Substitutions in a nanobody designed against UPF0213 protein FHW74_001338

The target is UPF0213 protein FHW74_001338, from Gammaproteobacteria.

Target sequence: MNCWFLYLIRTADNRLYTGVTTDTARRLLQHQTGKGARALRGKGALTLVFAQQVGERSQALRIEYRIKQLPKREKERLVAGEIALADLFPDLPAPAIRND

Starting nanobody, numbered sequentially and not by an antibody scheme: QVQLQESGGGLVQPGGSLRLSCAASGFTFSNYRMSWVRQAPEKGLEWVSTILPDGSYIYYKDSVKGRFTVSRDNAKNTLYLQMNSLKPEDAAQYYCARIAALQSPYGRSPYDLRGQGTQVTVSS

Folding the sequences together gives this model.
């Protein structure tokens, strides 16, 4: 079962990059070594500042598209925990919920 | 035994200062983003500030920037809030809160642990 994460990476010049992946550690390493997104090449130190499970691939891609459109200030509120991802996506299905 | 305990609240005059502390126990404090939040009577919970696990970056609500300073001492499992130039609108019950781990499968609320709070009163 592949679980997808929405993540945000902070660059050395204080920009936020939005992505999705099944493995945040591997993806960060790809970005750091120039094997990832073109937008992150040559941007200095990269710090993973947010990661949250968001479900299956199709849902992750939908969330990624919507988060990328947010102003940086709103992305910063998400990183700060001022707002939750569920506040932005009230219809977001929870990852597998156990019925006990 | 997982706990957060705030202290340091009190009564101050406008323009005064207070320093709040939050003692954490029963969990690996240095793994978590931590927040200060506050609640005035009959109002909802208001976010004030967040500090990253290693202290490398701190977020502040606009209305407290320049007046409030958050810090953490991971060796002592303690979160601090220095409040200067206090205003009547800062009066509230202040709580420290643990933000859920970044890879949590549930995203309903950012906080999964909160202390009992400490009262800050600013006299008019």
């Amino acid at each position: 079962m592949n679980c997808w994460f929405l993540y945000l990476i902070r660059t050395a010049d204080n920009r936020l990059y939005t992505g999705v992946t099944t493995d945040t550690a591997r993806r960060l390493l790809q970005h750091q070594t120039g094997k990832g997104a073109r937008a992150l090449r040559g941007k200095g130190a990269l710090t993973l500042v947010f990661a949250q499970q968001v479900g299956e691939r199709s849902q992750a891609l939908r969330i990624e598209y919507r988060i990328k459109q947010l102003p940086k200030r709103e992305k910063e509120r998400l990183v700060a925990g001022e707002i939750a991802l569920a506040d932005l996506f009230p219809d977001l299905p929870a990852p597998a919920i156990r019925n006990d | 035994q997982v706990q957060l305990q705030e202290s340091g609240g009190g009564l101050v005059q406008p323009g005064g200062s207070l320093r709040l502390s939050c003692a954490a126990s029963g969990f690996t404090f240095s793994n978590y983003r931590m927040s200060w939040v506050r609640q005035a009577p009959e109002k909802g919970l208001e976010w004030v500030s967040t500090i990253l696990p290693d202290g490398s970056y701190i977020y502040y609500k606009d209305s407290v920037k320049g007046r409030f300073t958050v810090s953490r001492d991971n060796a002592k499992n303690t979160l601090y809030l220095q409040m200067n130039s206090l205003k009547p609108e800062d009066a509230a019950q202040y709580y420290c809160a643990r933000i859920a781990a970044l890879q949590s499968p549930y995203g309903r609320s950012p906080y999964d642990l909160r202390g009992q709070g400490t009262q800050v009163t600013v006299s008019s």

Every structure and every verdict on binding here comes from prediction, not from measurement.

Step 1. Two substitutions enter the binder together: threonine 50 to glutamate in CDR2 and tyrosine 106 to phenylalanine in CDR3. The starting design has no reliable placement on the target, so neither old residue has assignable contacts. The result is a predicted loss. The variant cannot be placed reliably either, which leaves the cause unexplained, and the starting sequence remains the working design.

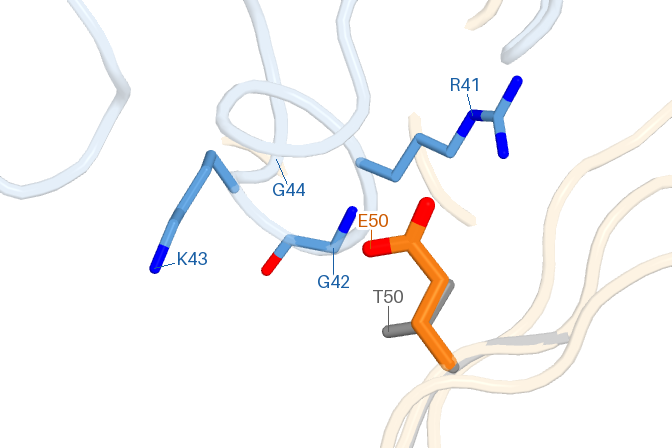
Threonine 50 to glutamate, with the old binder laid onto the new pose, showing the old side chain in gray, the new one in orange and target Arg41, Gly42, Lys43 and Gly44 in blue. Here and below, any dashes link polar atoms that lie close in one sampled model; only those that persist from model to model count as bonds in the text.

Step 2. The binder takes a single substitution, tyrosine 106 to tryptophan, at a position still without a defined partner. This is computed to be favorable. A credible pose now appears, with Trp106 resting against target Ala94. The larger ring plausibly gives CDR3 more nonpolar surface to set against this target loop. The variant becomes the working design.

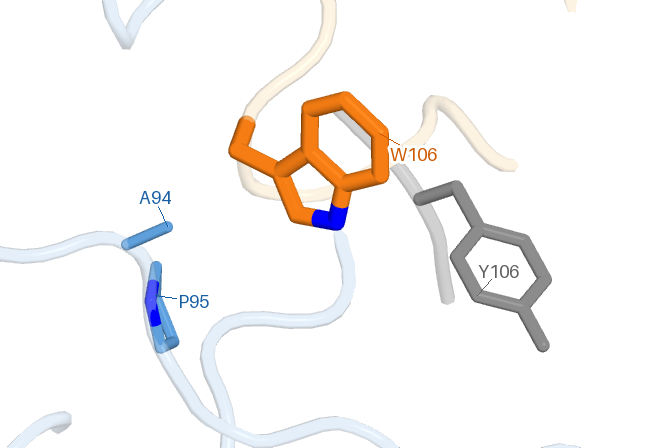
Tyrosine 106 to tryptophan near target Ala94 and Pro95, with the old binder laid onto the new pose.

Step 3. Tyrosine 57 to aspartate in CDR2 is paired with proline 110 to glycine in CDR3. Tyr57 grazes target Arg10 and Asn14, while Pro110 lies against target Gly81. A large predicted loss follows, and the pair is dropped. The binder no longer settles into a dependable pose. Removing an aromatic ring or loosening CDR3 could each be responsible.

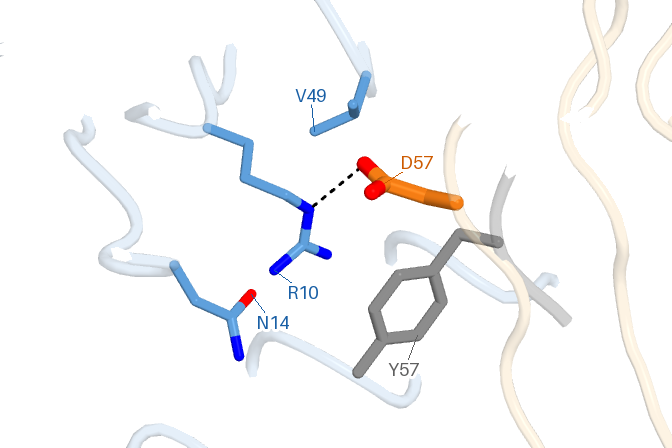
Tyrosine 57 to aspartate, with target Arg10, Asn14 and Val49.

Step 4. The substitution is glutamine 103 to tryptophan, in CDR3, where the glutamine leans on target Gln52. Predicted binding is essentially unchanged. Trp103 reaches target Phe5, but the binder's Leu102 gives up its own contact with that ring, so one nonpolar contact appears simply to replace another. The working design keeps Gln103.

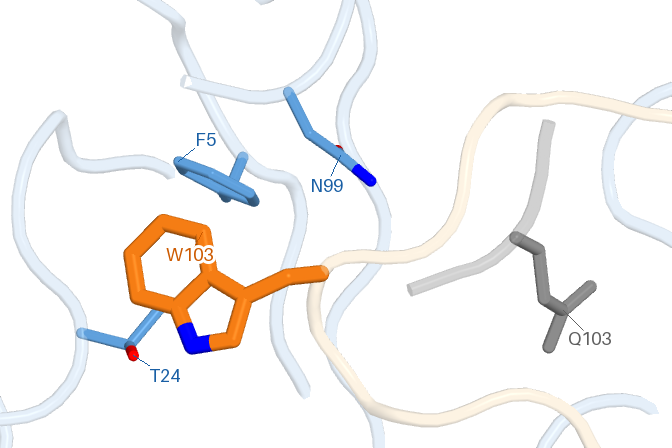
Glutamine 103 to tryptophan, with target Phe5, Thr24 and Asn99 and the old binder laid onto the new pose.

Step 5. Tyrosine 59 to phenylalanine in CDR2 accompanies serine 109 to tryptophan in CDR3. Tyr59 hydrogen-bonds to target Arg10 and Glu76 and sits against Glu76, Val79 and Ala80 of a target helix; Ser109 has no lasting contact. The pair is computed to be strongly unfavorable and is not kept. No trustworthy pose remains. The missing hydroxyl and the added bulk are both possible causes, and this step alone cannot separate them.

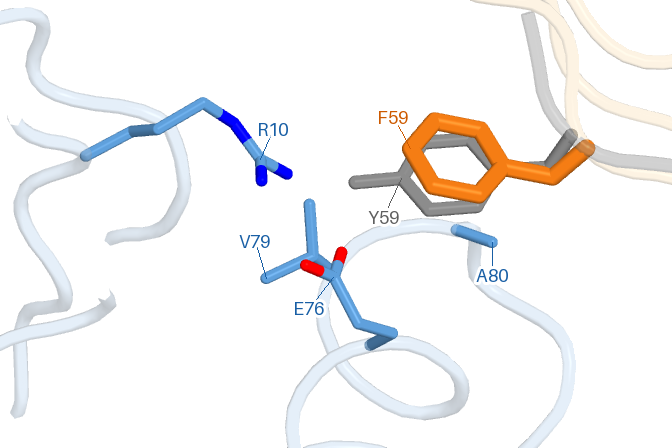
Tyrosine 59 to phenylalanine, with target Arg10, Glu76, Val79 and Ala80.

Step 6. Tyrosine 59 to phenylalanine is now made alone, keeping the ring that meets the helix and removing the hydroxyl that bonds to target Arg10 and Glu76. The outcome is a predicted loss, so Tyr59 stays. The pose again becomes uncertain, suggesting that the hydroxyl helps to fix the binder's orientation. The loss is smaller than in step 5, which implies that Trp109 adds a cost there.

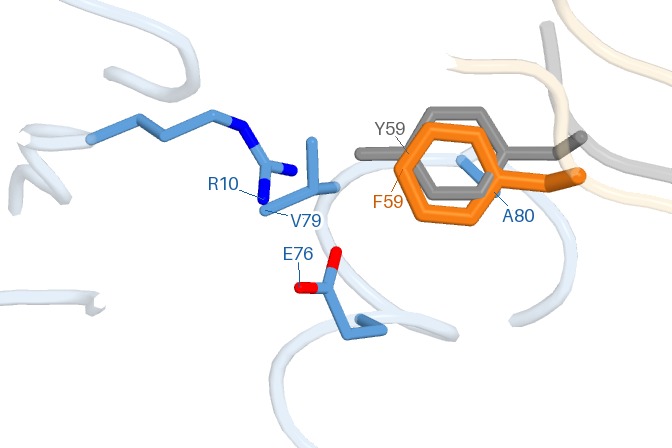
Tyrosine 59 to phenylalanine as a single substitution, beside target Arg10, Glu76, Val79 and Ala80.

Step 7. Arginine 33 to isoleucine in CDR1 is combined with tyrosine 59 to leucine. Arg33 hydrogen-bonds to the backbone of target Val79, and Tyr59 links target Arg10 with the helix bearing Glu76. The predicted loss is large, and the working design stands. The variant has no well-defined pose. Neither aliphatic side chain can form the original hydrogen bonds, a likely reason, though the share of each is unknown.

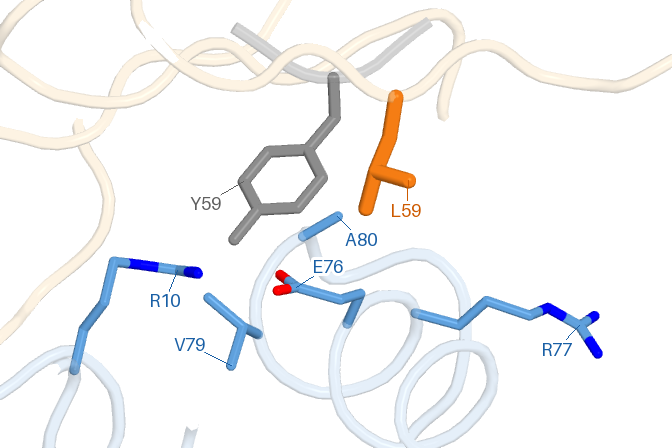
Tyrosine 59 to leucine, with target Arg10, Glu76, Arg77, Val79 and Ala80.

Step 8. Threonine 50 to glutamate returns, this time with proline 105 to aspartate in CDR3. Thr50 fits against target Ala80 and hydrogen-bonds to its backbone; Pro105 only skims target Gln52, Gln53, Val54, Pro95 and Ile97. The combination is computed to be highly unfavorable and is set aside. The binder's placement becomes unreliable. A long, charged glutamate probably suits the close approach to Ala80 poorly, in keeping with step 1, but neither step isolates it.

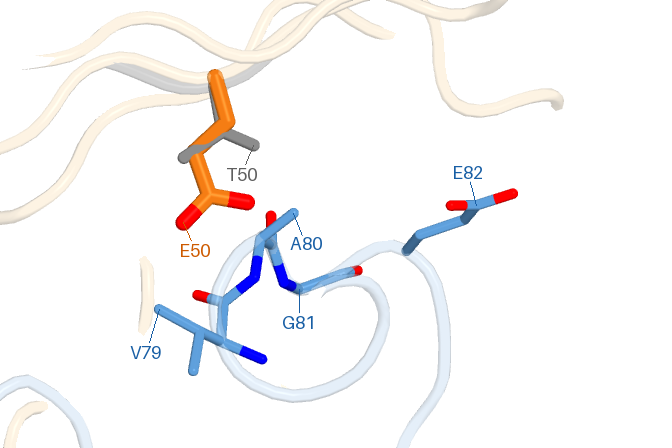
Threonine 50 to glutamate near target Val79, Ala80, Gly81 and Glu82, with the variant laid onto the earlier design's pose.

Step 9. CDR3 receives glutamine 103 to glycine and tryptophan 106 to serine. The old residues contact target Gln52 and Ala94, respectively. Together the substitutions bring a predicted gain, and both enter the working design. The pose shifts: Gly103 forms a backbone-to-backbone hydrogen bond with Ala51 in a target strand, and Ser106 lightly brushes target Gln52, Gln53 and Pro95. The binder's Leu102 moves from target Phe5 to Leu48 and Phe50, and its Arg108 bonds to the backbone of target Pro90. The smaller residues may let the loop lie along the strand, although neither can be credited alone.

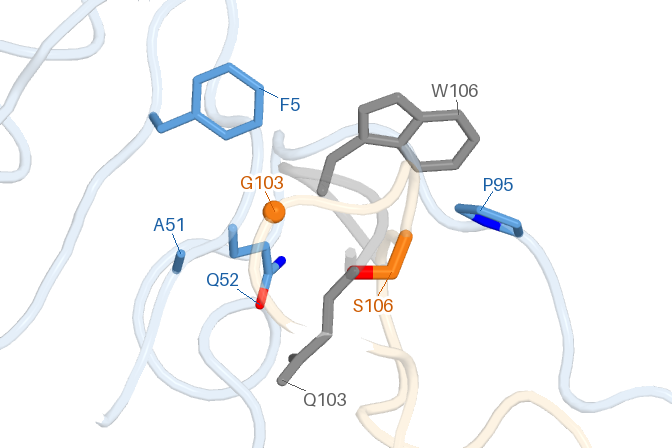
Tryptophan 106 to serine and glutamine 103 to glycine, with target Phe5, Ala51, Gln52 and Pro95 and the old binder laid onto the new pose.

Step 10. The same loop takes leucine 102 to methionine and glycine 103 to phenylalanine. Leu102 nestles against target Leu48, Val49 and Phe50, and Gly103 pairs with the backbone of target Ala51. This is computed to be unfavorable, and neither substitution is kept. In a shifted pose, Met102 bonds through its backbone to target Gln52 and contacts Gln53. Phe103 pairs with the backbone of target Gln53 and meets Gln52, Val54, Leu85, Ala86 and Pro95. The binder's Arg33, Leu52 and Tyr57 also gain contacts, while its Arg108 loses target Ala86 and Pro90. The contacts do not readily explain the loss.

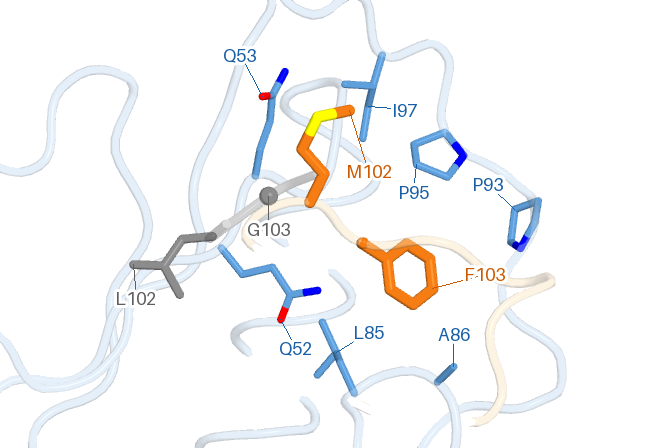
Glycine 103 to phenylalanine and leucine 102 to methionine, with target Gln52, Gln53, Leu85, Ala86 and Pro95 and the old binder laid onto the new pose.

Step 11. Aspartate 112 to tyrosine alters the end of CDR3, where the aspartate has only a glancing contact with target Arg98. The result is a large predicted loss, and Asp112 is retained. No dependable pose survives. So faint a contact hardly accounts for this; the aspartate may instead support the loop's shape or supply a useful charge.

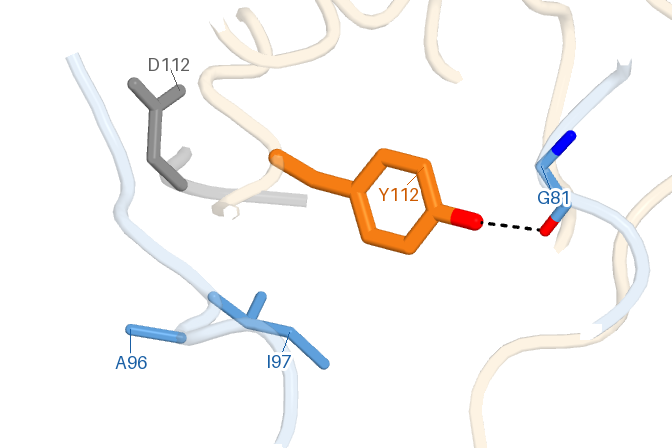
Aspartate 112 to tyrosine, with target Gly81, Ala96 and Ile97.

Step 12. Serine 35 to asparagine in CDR1 comes with tyrosine 111 to proline in CDR3. Ser35 just reaches target Ala80, and Tyr111 hydrogen-bonds to the backbone of target Gly81. The pair is computed to be strongly unfavorable, leaving the working design as it is. The variant cannot be positioned with confidence. Proline cannot donate a hydrogen bond and may distort the loop, while asparagine may crowd the surface near Ala80; either could contribute.

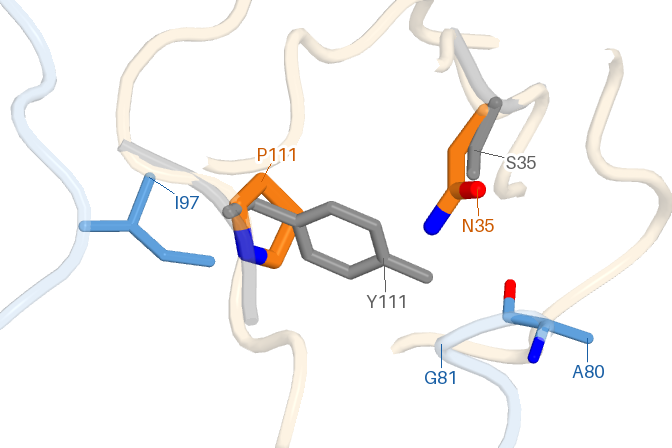
Tyrosine 111 to proline and serine 35 to asparagine, with target Ala80, Gly81 and Ile97 and the variant laid onto the earlier design's pose.

Step 13. Asparagine 31 to aspartate changes a CDR1 residue that has no persistent contact with the target. The computed effect is neutral. Asp31 likewise finds no steady partner, so the new charge presumably lies outside the interface. Asn31 stays in the working design.

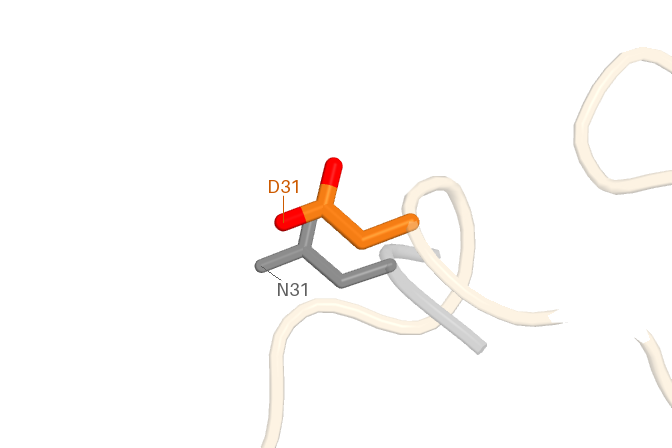
Asparagine 31 to aspartate, with no target residue close enough to be drawn.

Step 14. Proline 105 to serine replaces a CDR3 residue that now only grazes target Gln53. There is no appreciable predicted gain or loss. Ser105 makes the same light contact, suggesting that the proline ring is dispensable in this pose. The working design keeps Pro105.

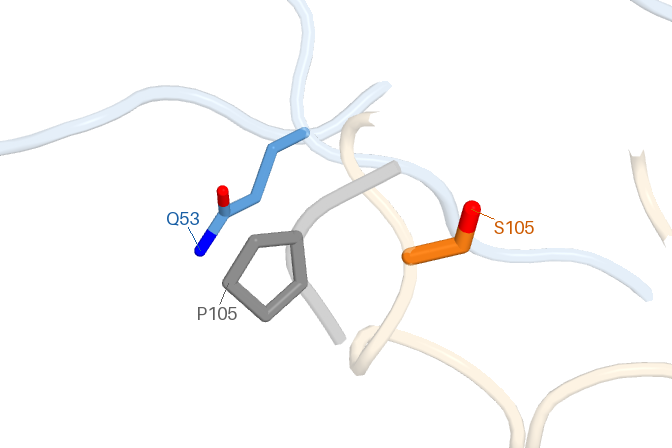
Proline 105 to serine, beside target Gln53.

Step 15. The substitution is glycine 107 to serine, at a CDR3 position loosely in touch with target Gln52, Ala86, Pro93 and Pro95. It yields a predicted gain and is carried forward. Ser107 itself only skims target Gln52, Ala84 and Ala86. Elsewhere, the binder's Ser104 gains a backbone-to-backbone hydrogen bond with target Gln53, and its Tyr57 settles against target Arg10 and bonds to Asn14. The benefit therefore seems indirect, perhaps because serine restricts the loop to a shape that fits the strand.

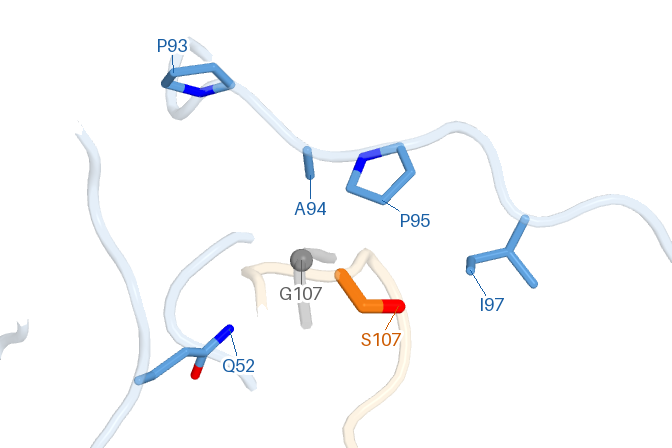
Glycine 107 to serine, with target Gln52, Pro93, Ala94, Pro95 and Ile97.

Step 16. Leucine 52 to methionine in CDR2 is joined by serine 106 to tryptophan. Leu52 scarcely reaches target Val79; Ser106 at this point bonds to the backbone of target Gln53 and rests against Leu92. The pair is computed to be favorable, and both join the working design. Met52 makes fuller contact with Val79. Trp106 pairs its backbone with that of target Gln53 and lies among target Val54, Ile63, Leu85, Phe89, Leu92, Ala94 and Pro95. Filling this hydrophobic pocket is a likely source of the gain, though Met52 may share in it. The tryptophan removed in step 9 lay against Ala94 alone, so its value appears to depend on how the loop presents it.

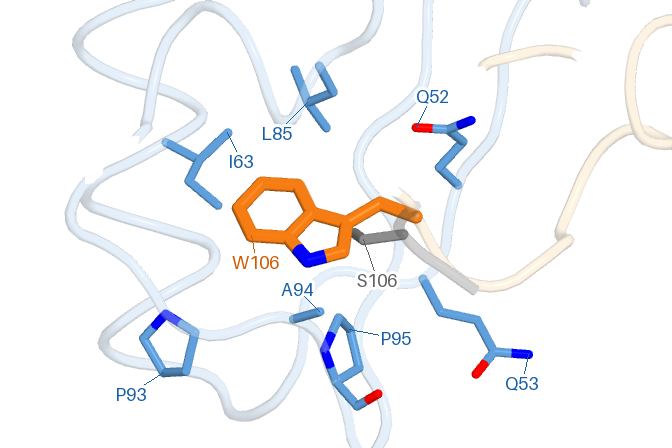
Serine 106 to tryptophan, with target Gln52, Gln53, Ile63, Leu85, Pro93, Ala94 and Pro95.

Step 17. Arginine 33 to valine is made with tryptophan 106 to phenylalanine. Arg33 bonds to the backbone of target Val79, and Trp106 occupies the hydrophobic pocket while pairing with target Gln53. A predicted loss results, and the pair is not adopted. Val33 has no stable partner, and Phe106 meets only target Ala86, Leu92 and Pro95, without the backbone bond. The binder's Met52 and Tyr59 both lose their hold on target Val79, although its Leu102 gains target Val49 and its Arg108 gains target Ala86. A poorer fit at the helix, the pocket or both probably explains the result.

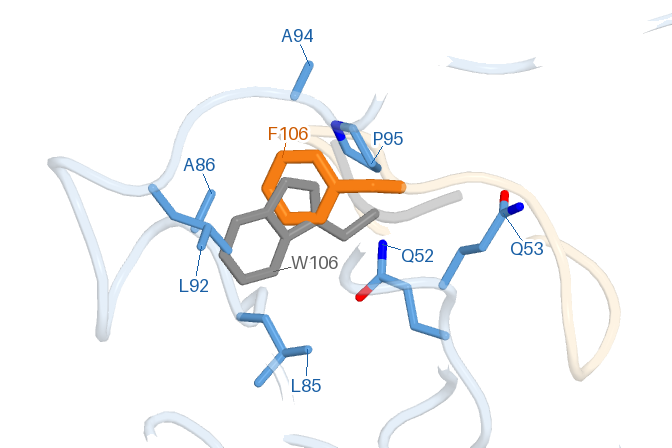
Tryptophan 106 to phenylalanine, with target Gln52, Gln53, Leu85, Ala86, Leu92, Ala94 and Pro95.

The best design of the series is that of step 16. It differs from the start by leucine 52 to methionine, glutamine 103 to glycine, tyrosine 106 to tryptophan and glycine 107 to serine. It shows a large predicted gain over the starting design, and its interface is modelled with confidence.

Final sequence: QVQLQESGGGLVQPGGSLRLSCAASGFTFSNYRMSWVRQAPEKGLEWVSTIMPDGSYIYYKDSVKGRFTVSRDNAKNTLYLQMNSLKPEDAAQYYCARIAALGSPWSRSPYDLRGQGTQVTVSS

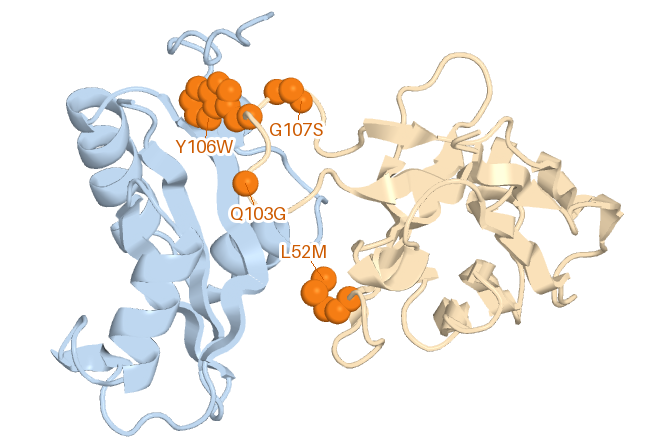
The whole final complex, with the target in pale blue, the binder in pale orange and the side chains that differ from the start as orange spheres.

The predictions favor a binder that engages two regions of this target. The first runs from target Glu76 to Glu82 and includes nearby Arg10 and Asn14. Here binder position 59 calls for tyrosine, whose ring covers the helix and whose hydroxyl matters even when tested alone. The binder's Arg33, Thr50 and Tyr111 supply hydrogen bonds to the target backbone at Val79, Ala80 and Gly81, respectively, and its Tyr57 meets target Arg10 and Asn14. Nonpolar surface from the binder's Met52, Pro110 and framework Trp47 completes the patch. Support for these residues other than Tyr59 comes only from modelled contacts or paired substitutions.

The second region is the target strand from Leu48 to Val54 and the hydrophobic pocket beside it. There the predictions favor a CDR3 that pairs backbone to backbone with the strand, carrying leucine at 102, glycine at 103 and serine at 107, with tryptophan at 106 once the loop can direct it into the pocket. Binder positions 31 and 105 tolerate aspartate and serine, respectively.

The predictions argue against removing the hydrogen-bonding side chains around the helix and against tyrosine at binder position 112. Less certainly, since they are tested only in pairs, they disfavor glutamate at 50, aspartate at 57, phenylalanine at 106, tryptophan at 109, glycine at 110 and proline at 111. Aromatic bulk at 103 brings no predicted gain in either variant that carries it, even when it adds contacts.